# Side-chain edits in a minibinder against a zeta toxin domain-containing protein

The target is a bacterial zeta toxin domain-containing protein: MPTCWIFAGPNGAGKTTFAEDFLSNVPDCSCFLNADSIAQELSSEAPDRKPLTSVGRLFFDQMDQCTKNRKNFAFETTLSGQSTVKRVERLQGEGWYVLLIYLALPSVEMSILRVAERVEHGGHNIPKSVIERRFPRSLQNLFKVFSHRVNHCFCFMNHGKKPELIFEQDRSVRSIIHRDYYQVLLEEALL

The starting binder, which is the first reference: MKWEEDLGDLIEYHELDDEESMRKVVQKLNAFHEIFIIFFFRKNPQYSGALETFIKLRREREDAN

This is the structural model for those sequences.
Amino acid sequence: MPTCWIFAGPNGAGKTTFAEDFLSNVPDCSCFLNADSIAQELSSEAPDRKPLTSVGRLFFDQMDQCTKNRKNFAFETTLSGQSTVKRVERLQGEGWYVLLIYLALPSVEMSILRVAERVEHGGHNIPKSVIERRFPRSLQNLFKVFSHRVNHCFCFMNHGKKPELIFEQDRSVRSIIHRDYYQVLLEEALL
Amino acid sequence: MKWEEDLGDLIEYHELDDEESMRKVVQKLNAFHEIFIIFFFRKNPQYSGALETFIKLRREREDAN
């Protein structure tokens, strides 16, 4: 059964590092798609509309290619938009098993700090206002939509030395492991 | 990678439905172990009792903090 792994969470949550390490240990998953990495490859510090449009098209074209060939693939997203919902539904309708691994941070302030540290080491910058809009929306989308829509969801707090499991959800059945962290995320999602 | 060896050892050693043995396992797990063990139990419905036990023990570990 073809499998799609979604690595999600706010900016600065460590999605890329976690995903690369995790997927090195998953047989048969060689396609890892990252829109931010694609954007950096295409842009030389001139973020105009043309590079952004090209990144979006290339990202979805590569995803469509893996889907057509029924090759296991993974991608990362902040989960702050709704376009991924239709993609998940389409994959499931085509017989795919979709797993979501969400890496959370306890506050928007930590997301801002982590991005600032990344920029100091040559990473991609994201304006503070964009981070502030994406952070609660990503959590709202997790709790209200994606945790229910995907086949299996894992949510970890990734604010310290190691990720800590907060909850897992098998379709409609949610099992809460770390109740204090779960409550923190509900508050940050304004729920 | 070390976690693959650890996961294989845990699955083989514990037979997946013994609570006493699972208590030892739960103390050693990292995030990758948790993903693969829970995924394994969810995909194999004959282990639904083992999954319930695993989740119970994981909650106990967090509540002890």
């Amino acid at each position: 059964m073809p499998t799609c792994w979604i690595f999600a969470g706010p900016n600065g949550a460590g999605k890329t590092t976690f995903a690369e390490d995790f997927l090195s240990n998953v047989p048969d998953c060689s396609c890892f798609l990252n829109a931010d990495s694609i954007a950096q490859e295409l842009s030389s510090e001139a973020p105009d509309r043309k590079p952004l449009t090209s990144v979006g098209r290339l990202f979805f074209d590569q995803m469509d290619q893996c889907t057509k060939n029924r090759k296991n693939f993974a991608f990362e997203t902040t989960l702050s938009g709704q376009s991924t919902v239709k993609r998940v539904e389409r994959l499931q309708g085509e017989g795919w098993y979709v797993l979501l691994i969400y890496l959370a941070l306890p506050s928007v302030e930590m997301s801002i700090l982590r991005v600032a540290e990344r920029v100091e080491h040559g990473g991609h910058n994201i304006p503070k206002s964009v981070i502030e809009r994406r952070f609660p929306r990503s959590l709202q989308n997790l709790f209200k939509v994606f945790s229910h829509r995907v086949n299996h969801c894992f949510c970890f707090m990734n604010h310290g030395k190691k990720p800590e499991l907060i909850f897992e959800q098998d379709r409609s059945v949610r099992s809460i492991i770390h109740r204090d962290y779960y409550q923190v995320l509900l508050e940050e999602a304004l729920l | 990678m070390k976690w693959e060896e650890d996961l294989g050892d845990l699955i083989e050693y514990h037979e997946l439905d013994d609570e006493e043995s699972m208590r030892k396992v739960v103390q050693k797990l990292n995030a990758f172990h948790e993903i693969f063990i829970i995924f394994f139990f969810r995909k194999n419905p004959q282990y639904s009792g083992a999954l319930e036990t695993f989740i119970k023990l994981r909650r106990e570990r967090e509540d002890a903090n």

Every structure and outcome here reflects a computed prediction of the interface, not a laboratory measurement.

## A31->K and F32->L

Q: In binder helix 3, A31 touches target F18, F156 and P163, while F32 meets target F18, D21 and F22. Do A31->K and F32->L damage binding?

A: They do; predicted binding suffers greatly, and the reference stays. The variant cannot be placed reliably on the target. A long, charged lysine probably suits alanine's nonpolar surroundings poorly, though neither edit is tested alone.

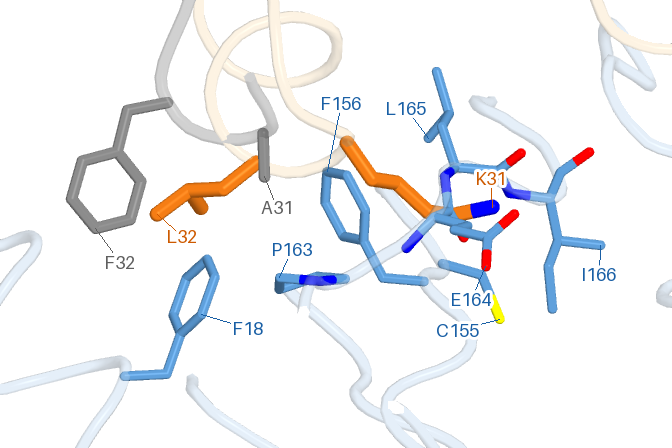
A31->K and F32->L are laid onto the reference pose near target F18, F156 and P163, with old side chains gray, new ones orange and target residues blue. These views use one predicted model apiece and draw its polar contacts as dashes; the text goes by what most predictions agree on, which may be fewer bonds.

## I38->F and R58->L

Q: Binder I38, in helix 3, rests against target F154 and E168, and binder R58, in helix 4, against target I177. Do I38->F and R58->L reduce the binder's hold?

A: No, the predicted hold becomes firmer, and this variant becomes the reference. F38 keeps the old contacts and adds target L165, from which binder E34 eases away. L58 still meets target I177. Both edits plausibly suit these hydrophobic neighbors, but their contributions cannot be separated.

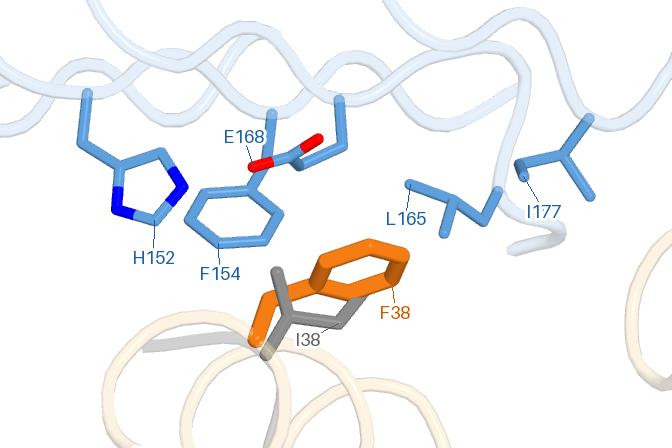
I38->F is shown with target F154, L165 and E168.

## A31->L

Q: Binder A31, in helix 3, sits against target F18, F156 and P163. Can you tell whether A31->L damages the interface?

A: Yes, binding is predicted to suffer severely, so the reference stands. Leucine touches the same residues, but binder I35 loses target F18. The site seems to have room only for a small side chain, with extra bulk disturbing the packing nearby.

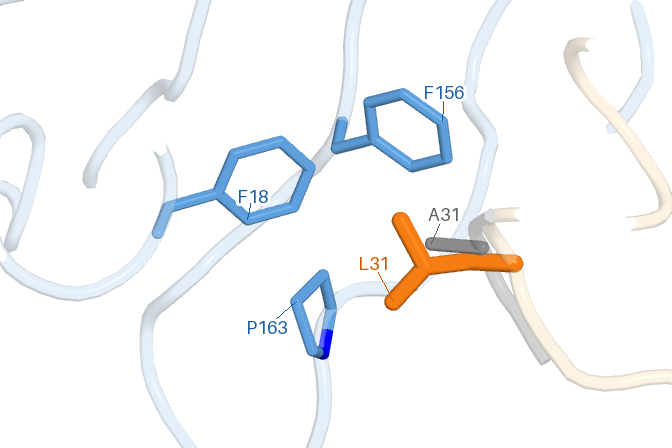
A31->L is shown with target F18, F156 and P163.

## I55->R and L58->F

Q: In binder helix 4, I55 grazes target S175 and I177, and L58 leans on target I177. Do I55->R and L58->F damage binding?

A: They do; modelled binding falls sharply, and neither edit is kept. No dependable bound arrangement emerges. Added charge or a rigid ring may fit badly beside target I177, but either edit could be responsible.

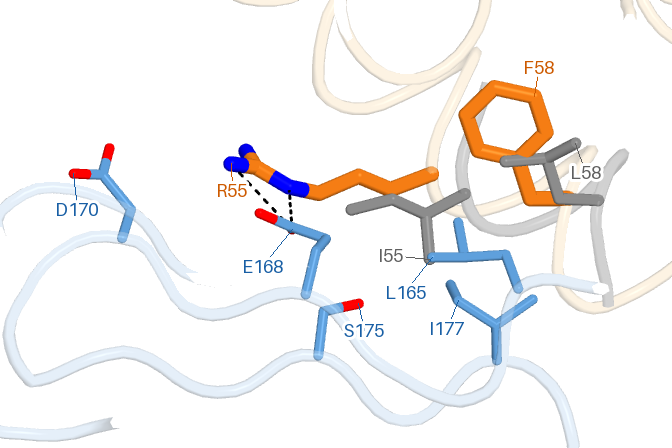
I55->R and L58->F appear near target L165, S175 and I177.

## A31->L and F38->R

Q: In binder helix 3, A31 contacts target F18, F156 and P163, and F38 contacts target F154, L165 and E168. Do A31->L and F38->R loosen the binder's hold?

A: Yes, the predicted hold is greatly reduced, and the reference is unchanged. The binder's position becomes uncertain. A31->L is already very costly alone, so this variant says little about the arginine, except that it fails to compensate.

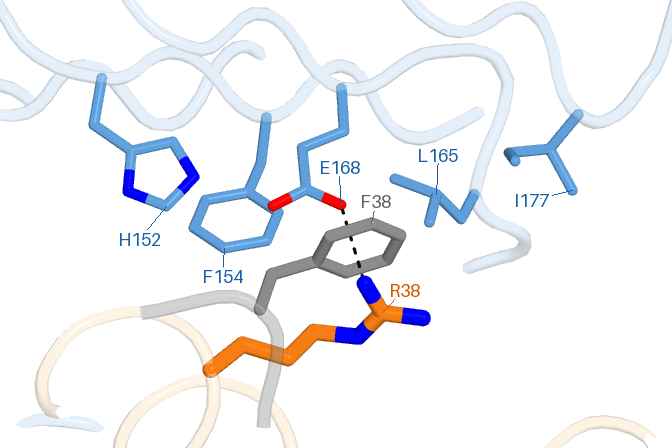
F38->R is shown with target F154, L165 and E168.

## K43->Q and E62->A

Q: Binder K43, in helix 3, has no consistent target contact. Binder E62, in helix 4, touches target H178 and lies near the negative charge of target E164. Can you tell whether K43->Q and E62->A damage the interface?

A: No, they are predicted to benefit binding, and both enter the reference. Q43 brushes target Y97 and A62 rests against target I177 and H178, while binder W3 loses target N25. Relief of charge repulsion is a plausible reason, although the glutamine may also contribute.

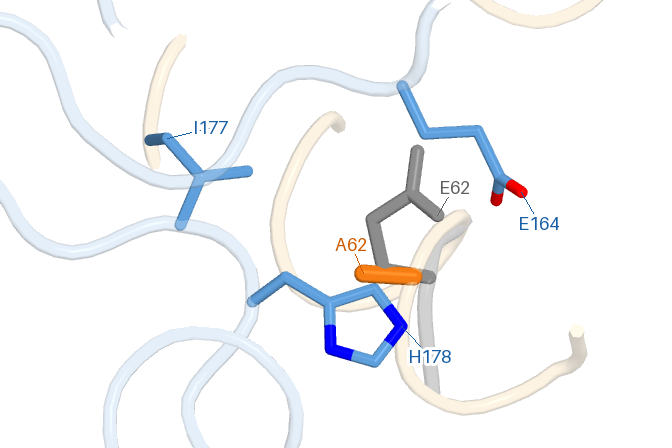
E62->A is shown with target E164, I177 and H178.

## F38->K

Q: Binder F38, in helix 3, lies against target F154, L165 and E168. Does F38->K damage binding?

A: It does; predicted binding suffers heavily, and F38 stays. The variant has no reliable placement. Lysine could in principle pair with target E168, but that apparently cannot replace hydrophobic packing against target F154 and L165.

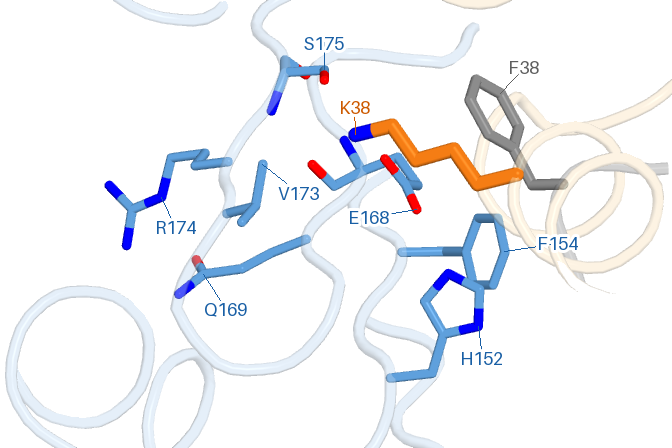
F38->K is laid onto the reference pose near target H152, F154 and E168.

## D17->G

Q: Binder D17 sits in a loop and makes no lasting contact with the target. Does D17->G reduce how well the binder holds on?

A: No, the computed hold becomes firmer, and the edit joins the reference. Glycine makes no lasting contact either, so the contacts do not explain the gain. Its backbone flexibility might ease the turn between helices.

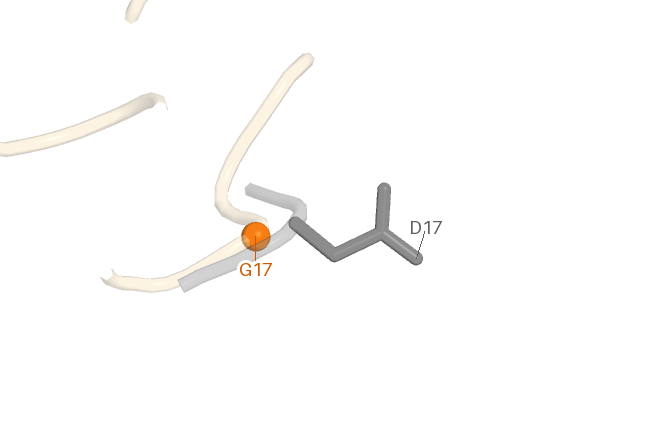
D17->G is shown with no target residue close enough to draw.

## F38->Y

Q: The ring of binder F38, in helix 3, meets target F154, L165 and E168. Can you tell whether F38->Y damages the interface?

A: Yes, binding is expected to suffer greatly, and the reference keeps F38. Tyrosine has the same partners, but binder I35 loses a contact with target W5. The added hydroxyl may be costly to bury or may nudge the helix, although the contacts only partly explain so large a drop.

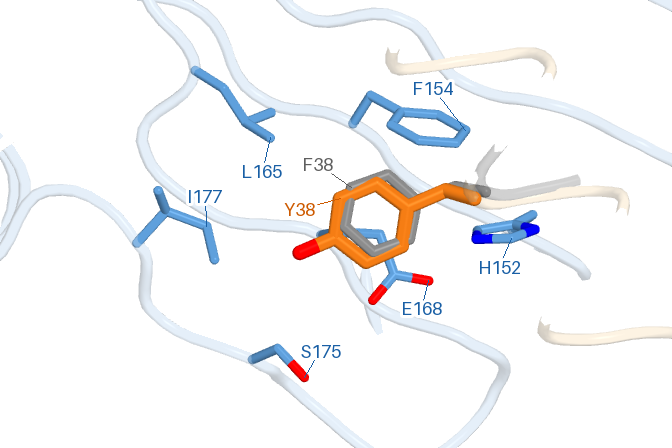
F38->Y appears beside target F154, L165 and E168.

## F38->R and R59->L

Q: Binder F38, in helix 3, touches target F154, L165 and E168. Binder R59, in helix 4, hydrogen-bonds to the backbone of target I176 and touches target I177. Do F38->R and R59->L damage binding?

A: They do; predicted binding is far poorer, and both are set aside. No trustworthy arrangement of the complex emerges. Arginine probably shares lysine's drawback at position 38, and a leucine side chain cannot make R59's hydrogen bond, but the cost of each is unknown.

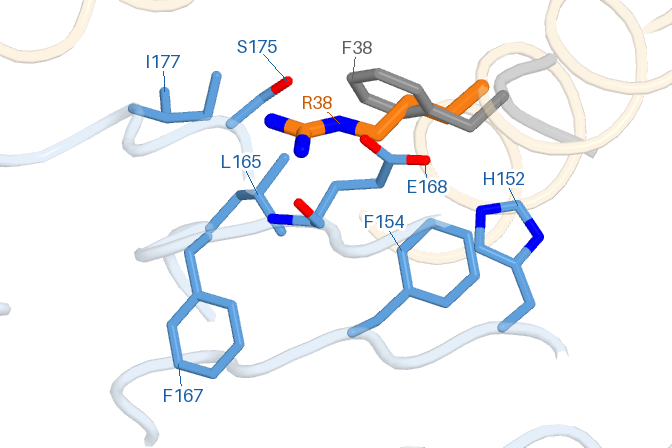
F38->R is laid onto the reference pose near target F154, L165 and E168.

## F32->M

Q: Binder F32, in helix 3, rests against target F18, D21 and F22. Does F32->M reduce the binder's hold?

A: No, the predicted hold is essentially unaffected, and the reference retains F32. Methionine reaches the same target residues. This suggests that a flexible nonpolar chain can cover the patch and that an aromatic ring is not essential.

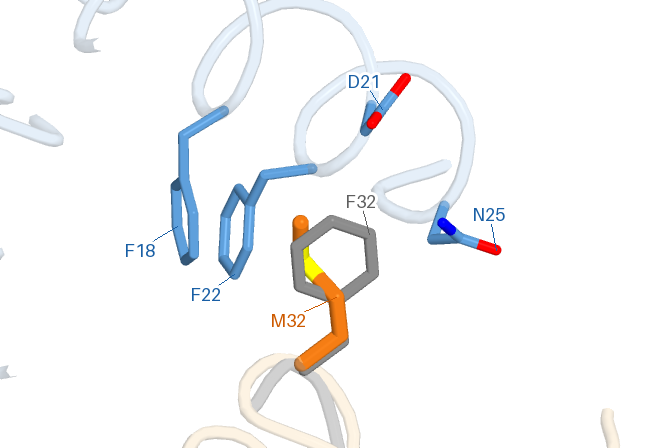
F32->M is shown with target F18, D21, F22 and N25.

## L58->M

Q: Binder L58, in helix 4, contacts target I177. Can you tell whether L58->M damages the interface?

A: No, binding is predicted to hold about level, and L58 stays. Methionine keeps target I177 and reaches target L165, while binder F39 gains target H152. The cost of ordering a more flexible chain may offset the extra contacts.

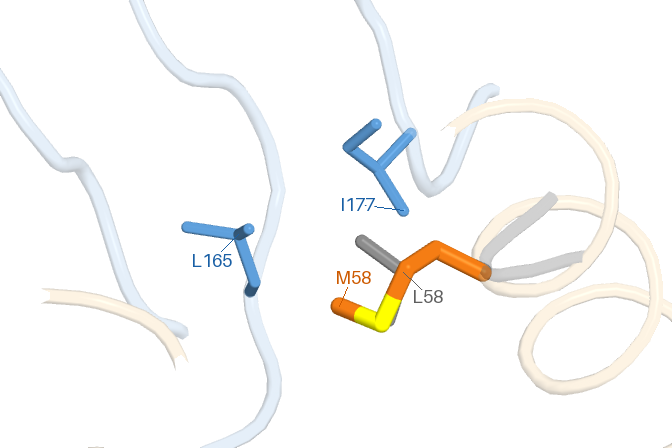
L58->M is shown with target L165 and I177.

## F32->R and R42->F

Q: In binder helix 3, F32 meets target F18, D21 and F22. R42, on the same helix, touches target H152 and D170, forms a salt bridge with target E168 and hydrogen-bonds to target S175. Do F32->R and R42->F damage binding?

A: They do; modelled binding suffers badly, and the reference stands. R32 forms a salt bridge with target D21 and touches target F22 and N25, but leaves target F18. F42 lies against target H152, E168 and D170 without arginine's polar bonds, and binder Q43 loses a hydrogen bond to target Y97. The new salt bridge apparently cannot repay these combined losses.

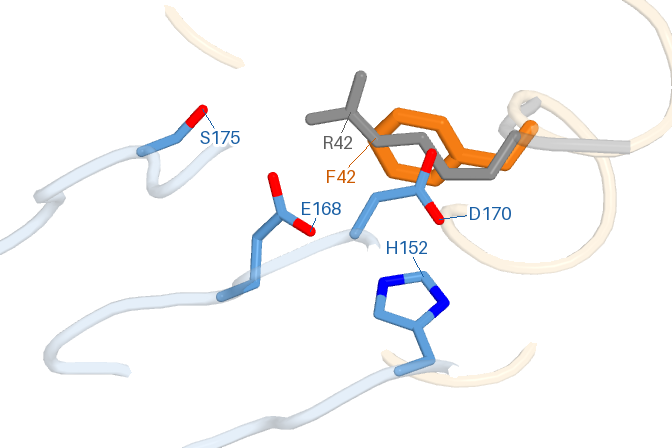
R42->F is shown with target H152, E168, D170 and S175.

## R42->P and A62->S

Q: Binder R42, in helix 3, bonds with target E168 and S175 and touches target H152 and D170. Binder A62, in helix 4, meets target I177 and H178. Do R42->P and A62->S loosen the hold?

A: Yes, the predicted hold is reduced, and neither is kept. P42 retains only target H152 and D170, and S62 only target H178. Binder F39 and I55 gain contact with target L99 and S175 respectively, while binder Q43 loses its bond to target Y97. Lost polar bonds and proline's tendency to disrupt helices are likely causes, though serine may share the blame.

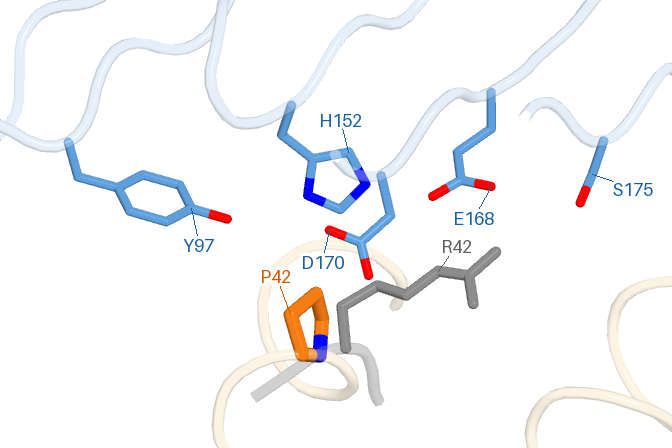
R42->P appears near target Y97, H152, E168 and D170.

## F32->H and Q43->W

Q: In binder helix 3, F32 touches target F18, D21 and F22, and Q43 hydrogen-bonds to target Y97. Can you tell whether F32->H and Q43->W damage the interface?

A: No, predicted binding stays about the same, and the reference is unchanged. H32 keeps phenylalanine's partners, while W43 trades the hydrogen bond for packing against target M1 and Y97. Both positions may be tolerant, or opposing effects may cancel.

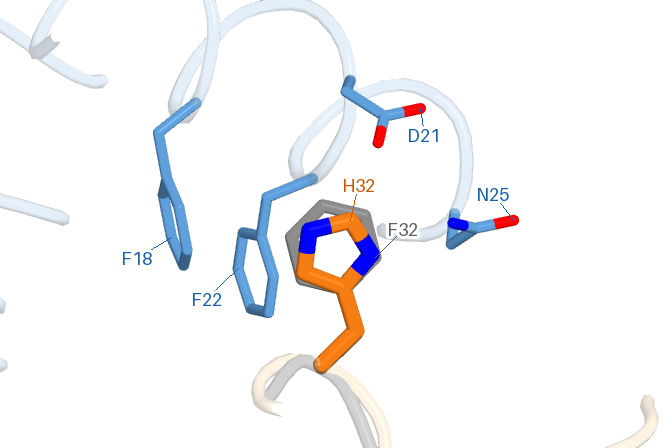
F32->H is shown with target F18, D21, F22 and N25.

## D9->L and E34->L

Q: Binder D9, in helix 1, has no regular target contact, and binder E34, in helix 3, only skims target F154, F156 and L165. Do D9->L and E34->L damage binding?

A: They don't; predicted binding improves, and this variant becomes the reference. L34 settles against target L165, while L9 still has no regular partner. Leucine probably suits this hydrophobic patch better than glutamate does, but an indirect contribution from D9->L cannot be excluded.

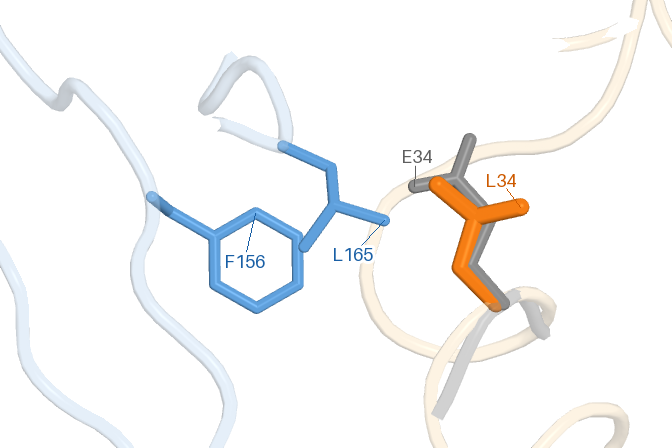
E34->L is shown with target F156 and L165.

## A31->Y and I35->W

Q: In binder helix 3, A31 touches target F18, F156 and P163, and I35 nestles among target W5, F18, F22, I101, F154 and F156. Do A31->Y and I35->W reduce the binder's hold?

A: Yes, the predicted hold is far weaker, and the reference stays. Y31 keeps alanine's partners and hydrogen-bonds to target D21. W35 gains target L99 but loses target F18, I101 and F156. Binder F32 and F36 lose target F18 and F22 respectively, and binder Q43 loses its bond to target Y97. Together, the large rings probably wedge the helix out of its close fit.

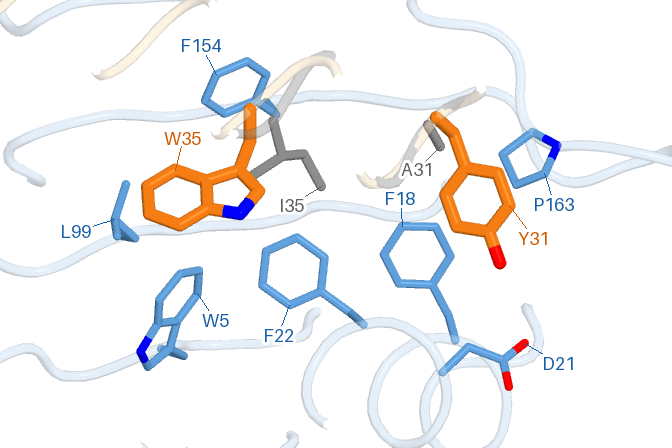
A31->Y and I35->W appear among target W5, F18, D21, F22, L99 and F154.

## The best design and what this target wants

The best design carries D9->L, D17->G, E34->L, I38->F, K43->Q, R58->L and E62->A. Its predicted binding is far better than that of the starting binder, and its interface is modelled with confidence.

Its sequence is: MKWEEDLGLLIEYHELGDEESMRKVVQKLNAFHLIFIFFFFRQNPQYSGALETFIKLLRERADAN

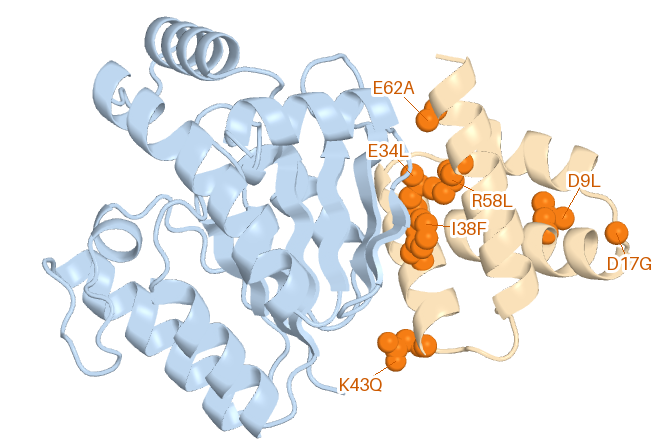
The final complex shows the target in pale blue and the binder in pale orange, with side chains that differ from the start as orange spheres.

The predictions favor a closely fitted hydrophobic face on binder helix 3. It has a small alanine at position 31, isoleucine at 35 among the target's aromatic residues, and phenylalanine at 38 against target F154 and L165. Binder L34, F36 and F39 extend this face over target L165, F22 and Y97 respectively. Binder position 32 is more forgiving, accepting methionine and, in a paired edit, histidine.

Around that face, the favored design has polar partners: binder R42 forms salt bridges with target E168 and D170, binder Q43 hydrogen-bonds to target Y97, and binder R59 to the backbone of target I176. Nonpolar residues at binder positions 58 and 62 appear to suit target I177, though each arrives with another edit.

The predictions argue most directly against bulk at binder position 31 and against lysine or tyrosine at 38. Paired edits also suggest avoiding a large ring at 35, the loss of arginine at 42, and a negative charge near target E164.